Tuning a nanobody against RsfS

The target is ribosomal silencing factor RsfS from Pseudomonadota: MTDLEHILSSLDDMKGVDITPLDVSTLTSITDHMVIVTGKNTRHTRSMMLALIDLYPSLTCGKPVIEGDDYNEWILVNFGDVIVHIMLAHVRDYYAIEKLWSKDL

The starting nanobody, numbered sequentially rather than by an antibody scheme, is: QVQLQESGGGLVQAGGSLRLSCAGSGRTSDIEAMAWFRQAPGKEREFVSSIIWESGATVYRDSVKGRFTIARDNAANAVYLQMNSLKPEDTAVYYCAAATYPFVLRYWGQGTQVTVSS

Predicted structure:
């Protein structure tokens, strides 16, 4: 399994909502994939973050870097080649981040 | 750390054209994408168009495809929105936004009013 496949499987197991992987490797050099997932509440966003942190022994990358706001409404989990955005629904809708990369929308 | 300034708004008759500009200043080397949003009175802000700085890839909302064109000017750290075949429903305040690592829309301009009369 690729690192991306491990990450997507973990988010699905944690019942992440609207898990959206985006291949950005031809659009930017910053990462290969953006993954956007919605959490139902801030406890759920934090739980998904912790599950992703625990994946690193199964991945080809090291431990991820964690960023985000102080309230877990938007959490970034950066594995290098994959960056995961874990957000509450209203945060995701407001910023519309996936629109930036959605070729031919 | 990034300041955005929109210009080019105004009043135009339906079927007309306007060209919006958005100039960035400050730490503009951090910009990863630029986008246009718009907000009509009493409505939520909505995405219009975006451009990825590195690749030049563009996205348009369906209702503006074929009428609007986003383009960049690398020398000025600026983007333009060419708006053709304008309709009264295009009337809104247009906002420029800049995304910085990791493609988060962190910086917003003050907006420029576009009014399309029938």
């Amino acid at each position: 399994m690729t690192d991306l496949e491990h990450i997507l499987s973990s988010l699905d197991d944690m019942k992440g909502v609207d898990i959206t992987p985006l291949d950005v490797s031809t659009l930017t050099s910053i990462t290969d994939h953006m993954v956007i997932v919605t959490g139902k509440n801030t406890r759920h966003t934090r739980s998904m973050m912790l599950a992703l942190i625990d994946l690193y022994p199964s991945l080809t990358c090291g431990k991820p870097v964690i960023e985000g706001d102080d309230y877990n409404e938007w959490i970034l989990v950066n594995f290098g080649d994959v960056i995961v955005h874990i957000m509450l629904a209203h945060v995701r809708d407001y910023y519309a981040i996936e629109k930036l990369w959605s070729k031919d929308l | 750390q990034v300041q955005l300034q929109e210009s080019g708004g105004g009043l135009v008759q339906a079927g007309g054209s306007l060209r919006l500009s958005c100039a960035g200043s400050g730490r503009t080397s951090d910009i990863e994408a630029m986008a246009w949003f718009r907000q009509a009175p009493g409505k939520e802000r909505e995405f219009v168009s975006s451009i990825i700085w590195e690749s030049g890839a563009t996205v348009y909302r369906d209702s503006v495809k074929g009428r609007f064109t986003i383009a960049r000017d690398n020398a000025a750290n600026a983007v333009y929105l060419q708006m053709n075949s304008l309709k009264p429903e295009d009337t809104a305040v247009y906002y420029c936004a800049a995304a910085t690592y990791p493609f988060v829309l962190r910086y917003w301009g003050q907006g420029t009013q576009v009014t399309v009369s029938s």

Every structure here, and every gain, loss or tie, is a computational estimate rather than a measurement.

The first step is Ile52Arg/Val104Arg. In the binder's CDR2, Ile52 rests against target Leu100 and Trp101, while Val104 in CDR3 touches target Trp74. The pair is predicted to be harmful, so the starting design remains the current lead. No reliable binding pose emerges, which leaves the cause open.

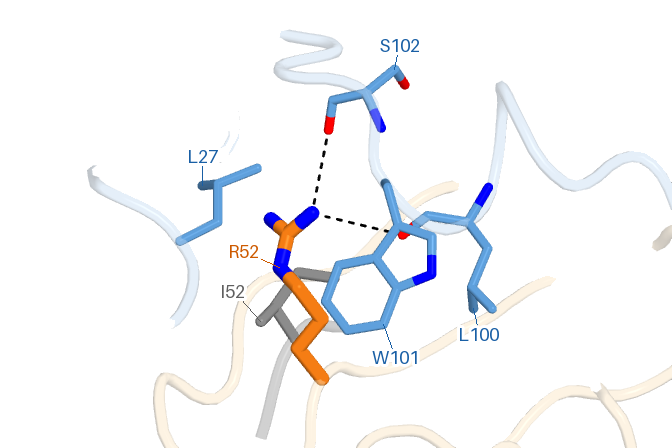
Ile52Arg beside target Leu27, Leu100 and Trp101, with the old side chain gray, the new one orange and target residues blue. Dashes in these pictures mark polar contacts in a single prediction; the text counts only contacts that most of the models share.

Next comes Ser55Thr/Tyr101Leu/Phe103Leu. Ser55 in CDR2 touches target Leu27 and hydrogen-bonds to its backbone. In CDR3, Tyr101 contacts target Ile30 and Ile83 and hydrogen-bonds to Asn78, while Phe103 sits among target Thr28, Ile30, Met34, Leu100 and Trp101. The prediction is harmful, with no dependable pose. Removing two well-connected rings is a plausible cause, though the swaps cannot be separated.

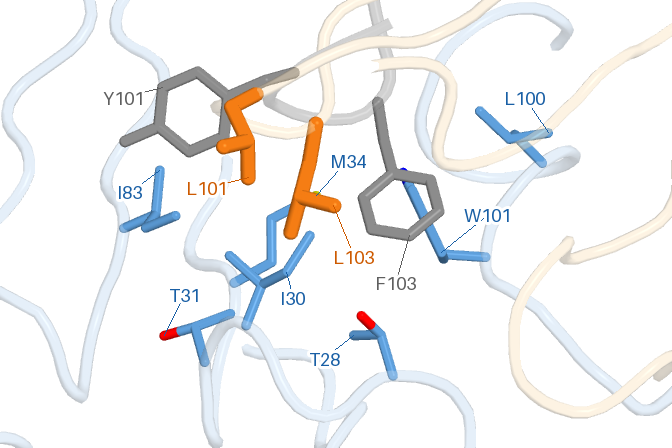
Phe103Leu and Tyr101Leu near target Ile30, Met34, Ile83 and Trp101.

Glu32Leu/Ser55Val replaces a CDR1 glutamate lying against target Ile30, along with the serine at target Leu27. This is predicted to be helpful and becomes the current lead. Leu32 reaches both Ile30 and target Trp101, and Val55 keeps the Leu27 contact without the hydrogen bond. Binder Tyr101 also gains a hydrogen bond to target Glu67. Nonpolar side chains probably suit these greasy neighbors better, though the credit belongs to the pair.

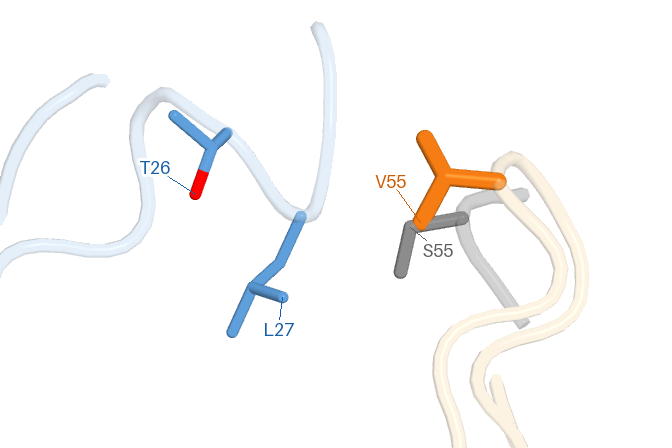
Ser55Val next to target Thr26 and Leu27.

Pro102Trp/Val104Phe alters CDR3. In the current lead, Pro102 contacts target Trp74, Leu76 and His85, with a backbone hydrogen bond to His85, and Val104 touches target Trp74, Tyr95 and Ile97. The step comes out as harmful in the prediction. Trp102 hydrogen-bonds to target Glu67 but loses His85, Phe104 retains only Trp74, and binder Tyr101 loses its bond to target Asn78. The added bulk may unseat the loop.

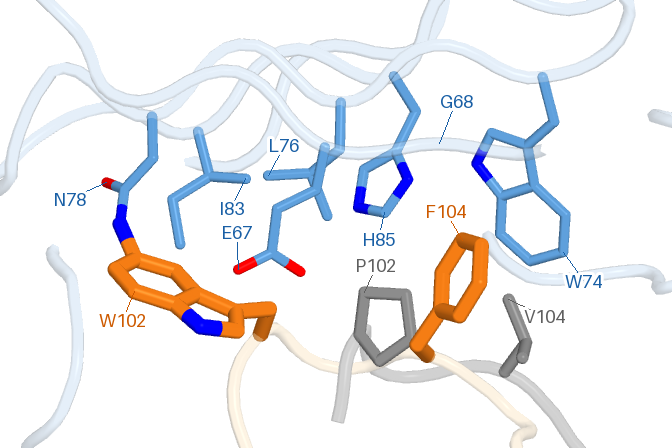
Pro102Trp and Val104Phe with target Glu67, Trp74, Leu76 and His85.

Leu105Asp changes the binder's CDR3 leucine that leans on target Leu100. It is predicted to be very harmful, and the model finds no convincing pose. A carboxylate against a hydrophobic surface would probably shed water without finding a partner in return.

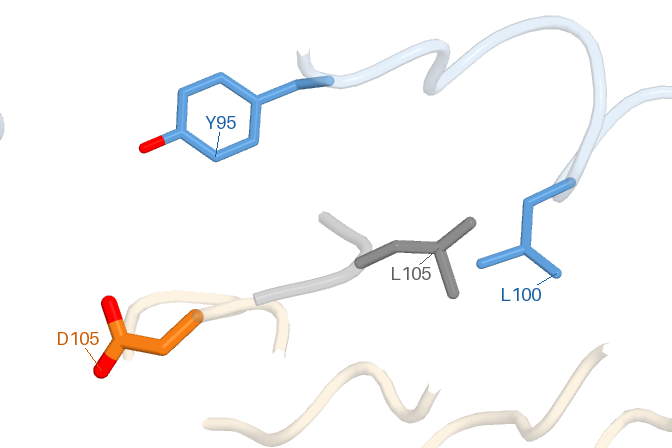
Leu105Asp, laid onto the current lead's pose, near target Tyr95 and Leu100.

Ser50Leu concerns a CDR2 residue that only grazes target Leu100. Here the predicted effect is strongly harmful. Leu50 does contact Leu100, but binder Ala33 loses that contact, Leu32 leaves target Ile30 and Trp101, and binder Asp62 ends up near the like-charged target Asp104. The larger side chain seems to prop CDR1 away from the target.

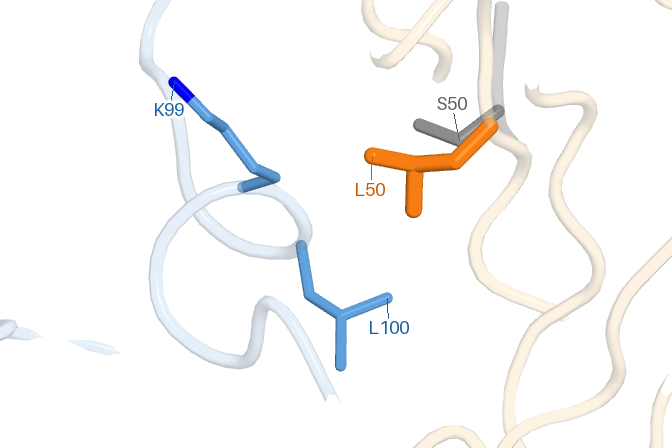
Ser50Leu beside target Lys99 and Leu100.

Val104Arg is now tried alone, replacing the valine against target Trp74, Tyr95 and Ile97. It is predicted to be harmless, with no real gain, so the current lead stays. Arg104 forms a salt bridge with target Glu67, hydrogen-bonds to the Trp74 backbone and lies along Trp74 and Leu76. Meanwhile, binder Tyr101 loses Glu67 and Leu76, so the gains and losses may simply cancel.

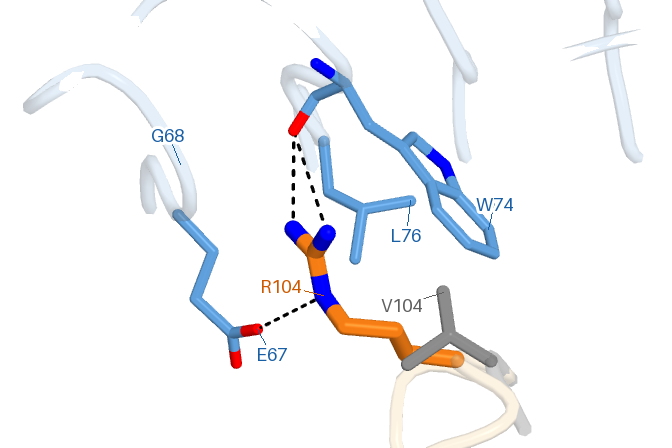
Val104Arg with target Glu67, Trp74 and Leu76, the old binder laid onto the new pose.

Ala57Gly removes a CDR2 methyl group that just brushes target Leu27. The prediction is essentially no change, and the swap is not kept. Gly57 has no lasting target contact, which suggests that the methyl contributes little in this pose.

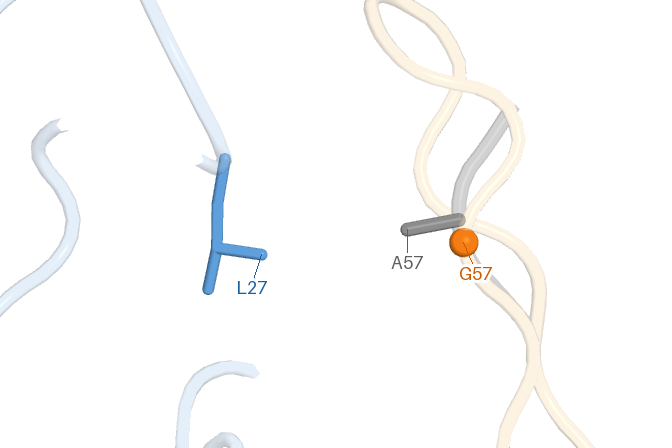
Ala57Gly near target Leu27.

Leu105Lys returns to the binder leucine resting on target Leu100. This swap is predicted to be severely harmful, and no trustworthy pose appears. Since both charges fare badly here, the likely problem is losing a hydrophobic side chain, whatever the sign of its replacement.

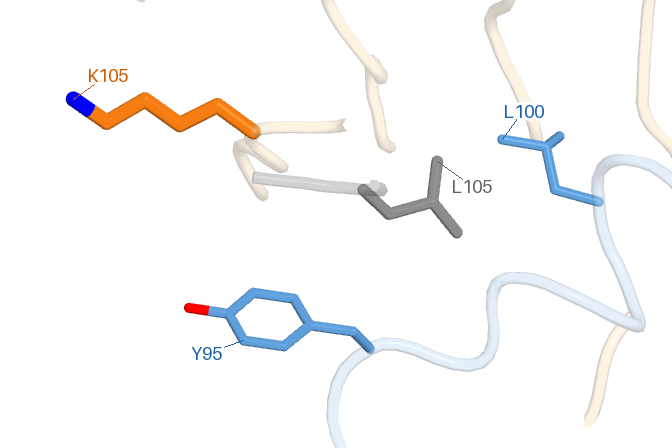
Leu105Lys, laid onto the current lead's pose, beside target Tyr95 and Leu100.

Ser50Met puts a flexible side chain where serine skims target Leu100. The predicted result is very harmful. Met50 contacts Leu100, but binder Ala33 again loses it, and Leu32 loses target Trp101. The resemblance to Ser50Leu points to a shortage of room.

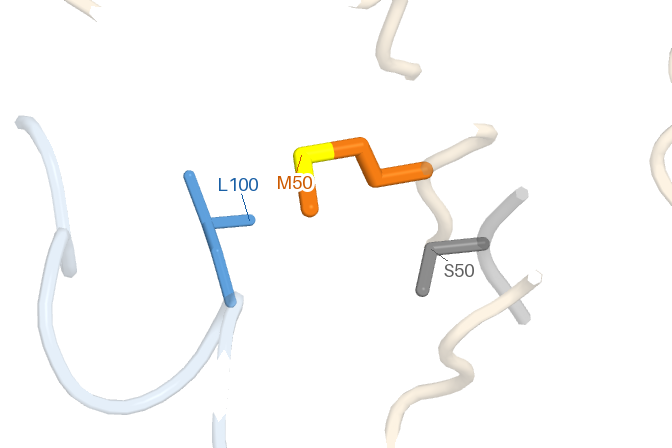
Ser50Met next to target Leu100.

Glu54Phe replaces the CDR2 glutamate that touches target Thr28 and hydrogen-bonds to both the side chain and backbone of Ser29. It is predicted to be highly harmful, with no settled pose. Phenylalanine cannot make those bonds, and this polar stretch of target loop probably offers a ring little in exchange.

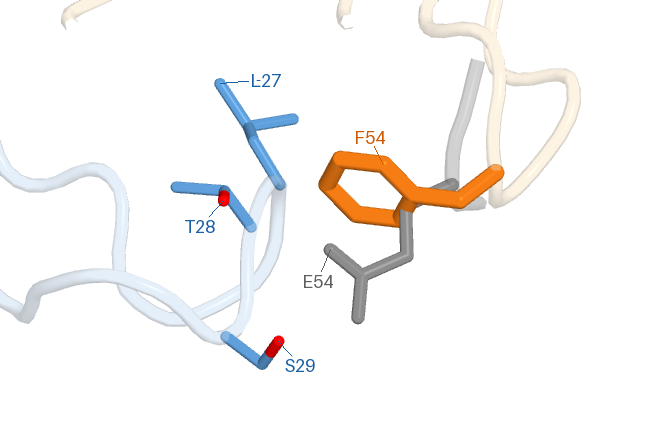
Glu54Phe, laid onto the current lead's pose, near target Leu27, Thr28 and Ser29.

Ser50Tyr/Phe103Thr changes the serine near target Leu100 and the phenylalanine contacting target Ile30, Met34, Ile83 and Trp101. Together they are predicted to be very harmful. Tyr50 hydrogen-bonds to the backbone of target Leu100 and Ser102, while Thr103 bonds to target His85 but loses Ile83. The new bonds may not repay crowding at 50 or a less well filled hydrophobic site at 103.

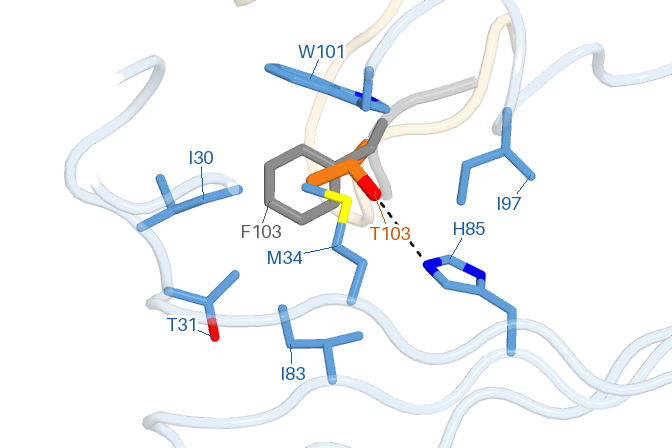
Phe103Thr among target Ile30, Met34, Ile83, His85 and Trp101.

In Ala33Met/Ser50Gly/Pro102Phe, the CDR1 alanine touches target Leu100, the serine is at that residue's fringe, and the proline contacts target Trp74, Leu76 and His85. The prediction is strongly harmful. Met33 adds target Trp101 and Phe102 adds Glu67, but binder Leu32 loses Trp101 and Phe103 loses its backbone bond to it. The larger residues may displace their neighbors, though no single swap can be blamed.

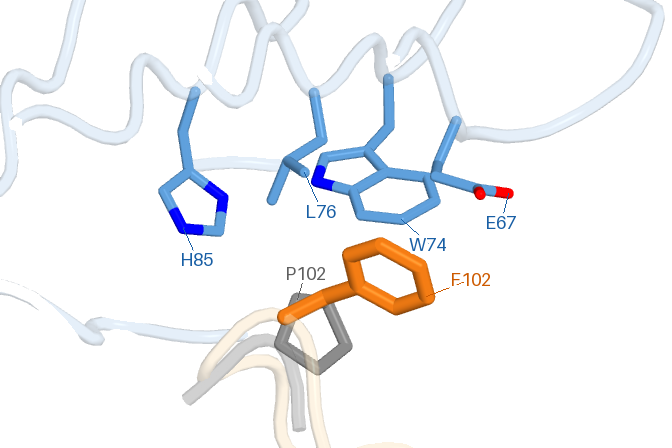
Pro102Phe with target Glu67, Trp74, Leu76 and His85.

The next step is Ile52Arg/Val104Arg/Leu105Phe. Binder Ile52 currently touches target Leu27 and Trp101, Val104 touches Trp74, Tyr95 and Ile97, and Leu105 touches Leu100. The trio is predicted to be helpful and takes over as the current lead.

The pose shifts. Arg52 keeps the isoleucine's contacts and adds target Leu100, including a hydrogen bond to its backbone. Arg104 pairs with target Glu67, and Phe105 meets target Tyr95. Framework residues Phe37 and Phe47 gain contacts along target Tyr94 to Ala96, although binder Glu54 loses Thr28 and its bond to the Ser29 backbone. The same arginines were predicted to be harmful in the starting design, so their value probably depends on Phe105, the earlier Leu32 and Val55, or both.

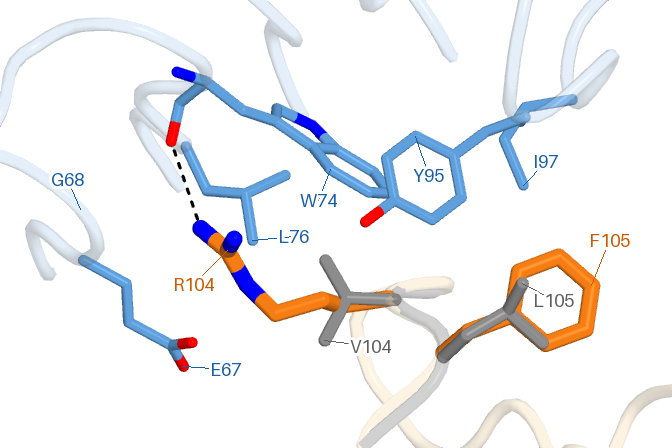
Val104Arg and Leu105Phe near target Glu67, Trp74, Tyr95 and Ile97, the old binder laid onto the new pose.

Trp53Phe changes a CDR2 residue with no persistent target contact. It proves helpful in the prediction and is carried forward. Phe53 stays clear of the target too, while binder Ala57 gains a contact with the target's Leu105. The contacts do not really explain the benefit.

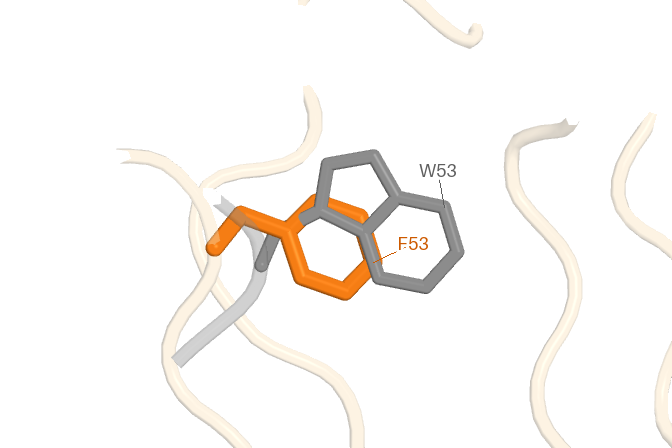
Trp53Phe, with no target residue close enough to be drawn.

Ala57Gly comes up again, with the alanine now against target Leu105. This time it is predicted to be helpful and joins the current lead. Gly57 only brushes target Leu100 and Leu105, and binder Glu54 gains a hydrogen bond to target Ser29, while Leu32 loses Trp101. Glycine may let CDR2 settle into the shifted pose, which would explain why the swap made no difference earlier.

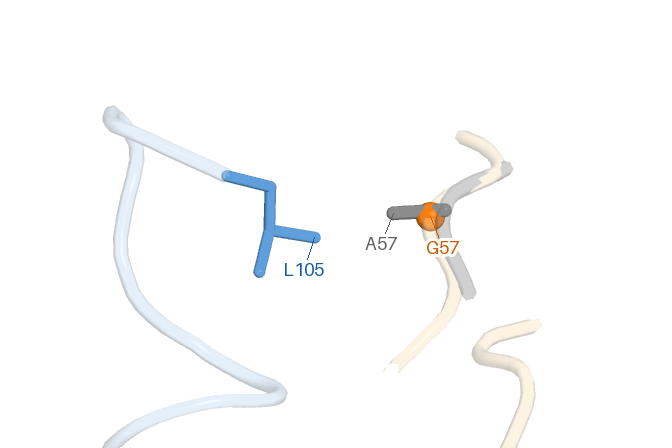
Ala57Gly beside target Leu105.

Val59Pro/Phe103Ser/Arg104Tyr replaces the CDR2 valine on target Lys99 and Leu100, the phenylalanine surrounded by target Thr28, Ile30, Thr31, Met34, Ile83 and Trp101, and the arginine paired with target Glu67. The predicted outcome is very harmful, with no credible pose. Losing the central ring and that salt bridge together could account for it, and proline may also distort the strand.

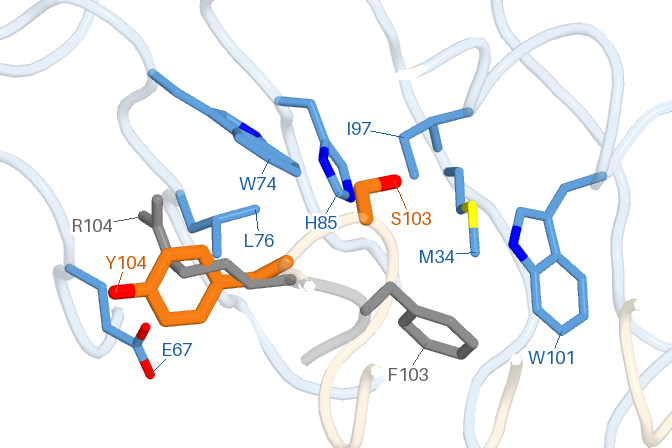
Phe103Ser and Arg104Tyr, laid onto the current lead's pose, near target Met34, Glu67, Trp74 and Trp101.

The best design overall carries Glu32Leu/Ile52Arg/Trp53Phe/Ser55Val/Ala57Gly/Val104Arg/Leu105Phe. It is predicted to be far better than the start, with a confidently modelled interface: QVQLQESGGGLVQAGGSLRLSCAGSGRTSDILAMAWFRQAPGKEREFVSSIRFEVGGTVYRDSVKGRFTIARDNAANAVYLQMNSLKPEDTAVYYCAAATYPFRFRYWGQGTQVTVSS

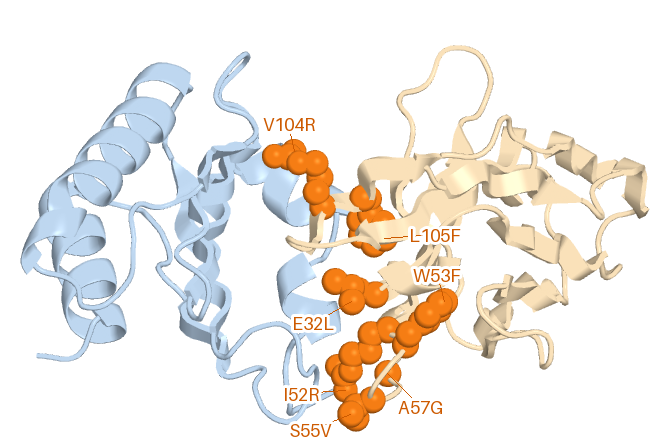
The final complex, with the target pale blue, the binder pale orange and side chains that differ from the start as orange spheres.

The predictions favor a hydrophobic center built on binder Phe103, which sits against target Ile30, Met34, Ile83 and Trp101. Beside it, Tyr101 bonds to target Asn78 and a compact Pro102 fits against Leu76. Every variant changing these three fares worse, although always alongside other swaps. Nonpolar residues at binder 32 and 55 suit target Ile30 and Leu27, and a hydrophobic residue at binder 105 meets target Tyr95 and Ile97, with the framework covering Tyr94 to Ala96.

Polar groups are favored where they have partners: binder Glu54 with target Ser29, Arg104 and Arg106 with target Glu67, and Arg52 with the backbone of target Leu100. The arginines at 52 and 104 show a gain only in combination with other swaps, and Phe53 and Gly57 seem to help indirectly in the shifted pose. The clearest things to avoid, on these predictions, are bulk at binder 50, either charge at 105, and trading the hydrogen bonds of Glu54 for a ring.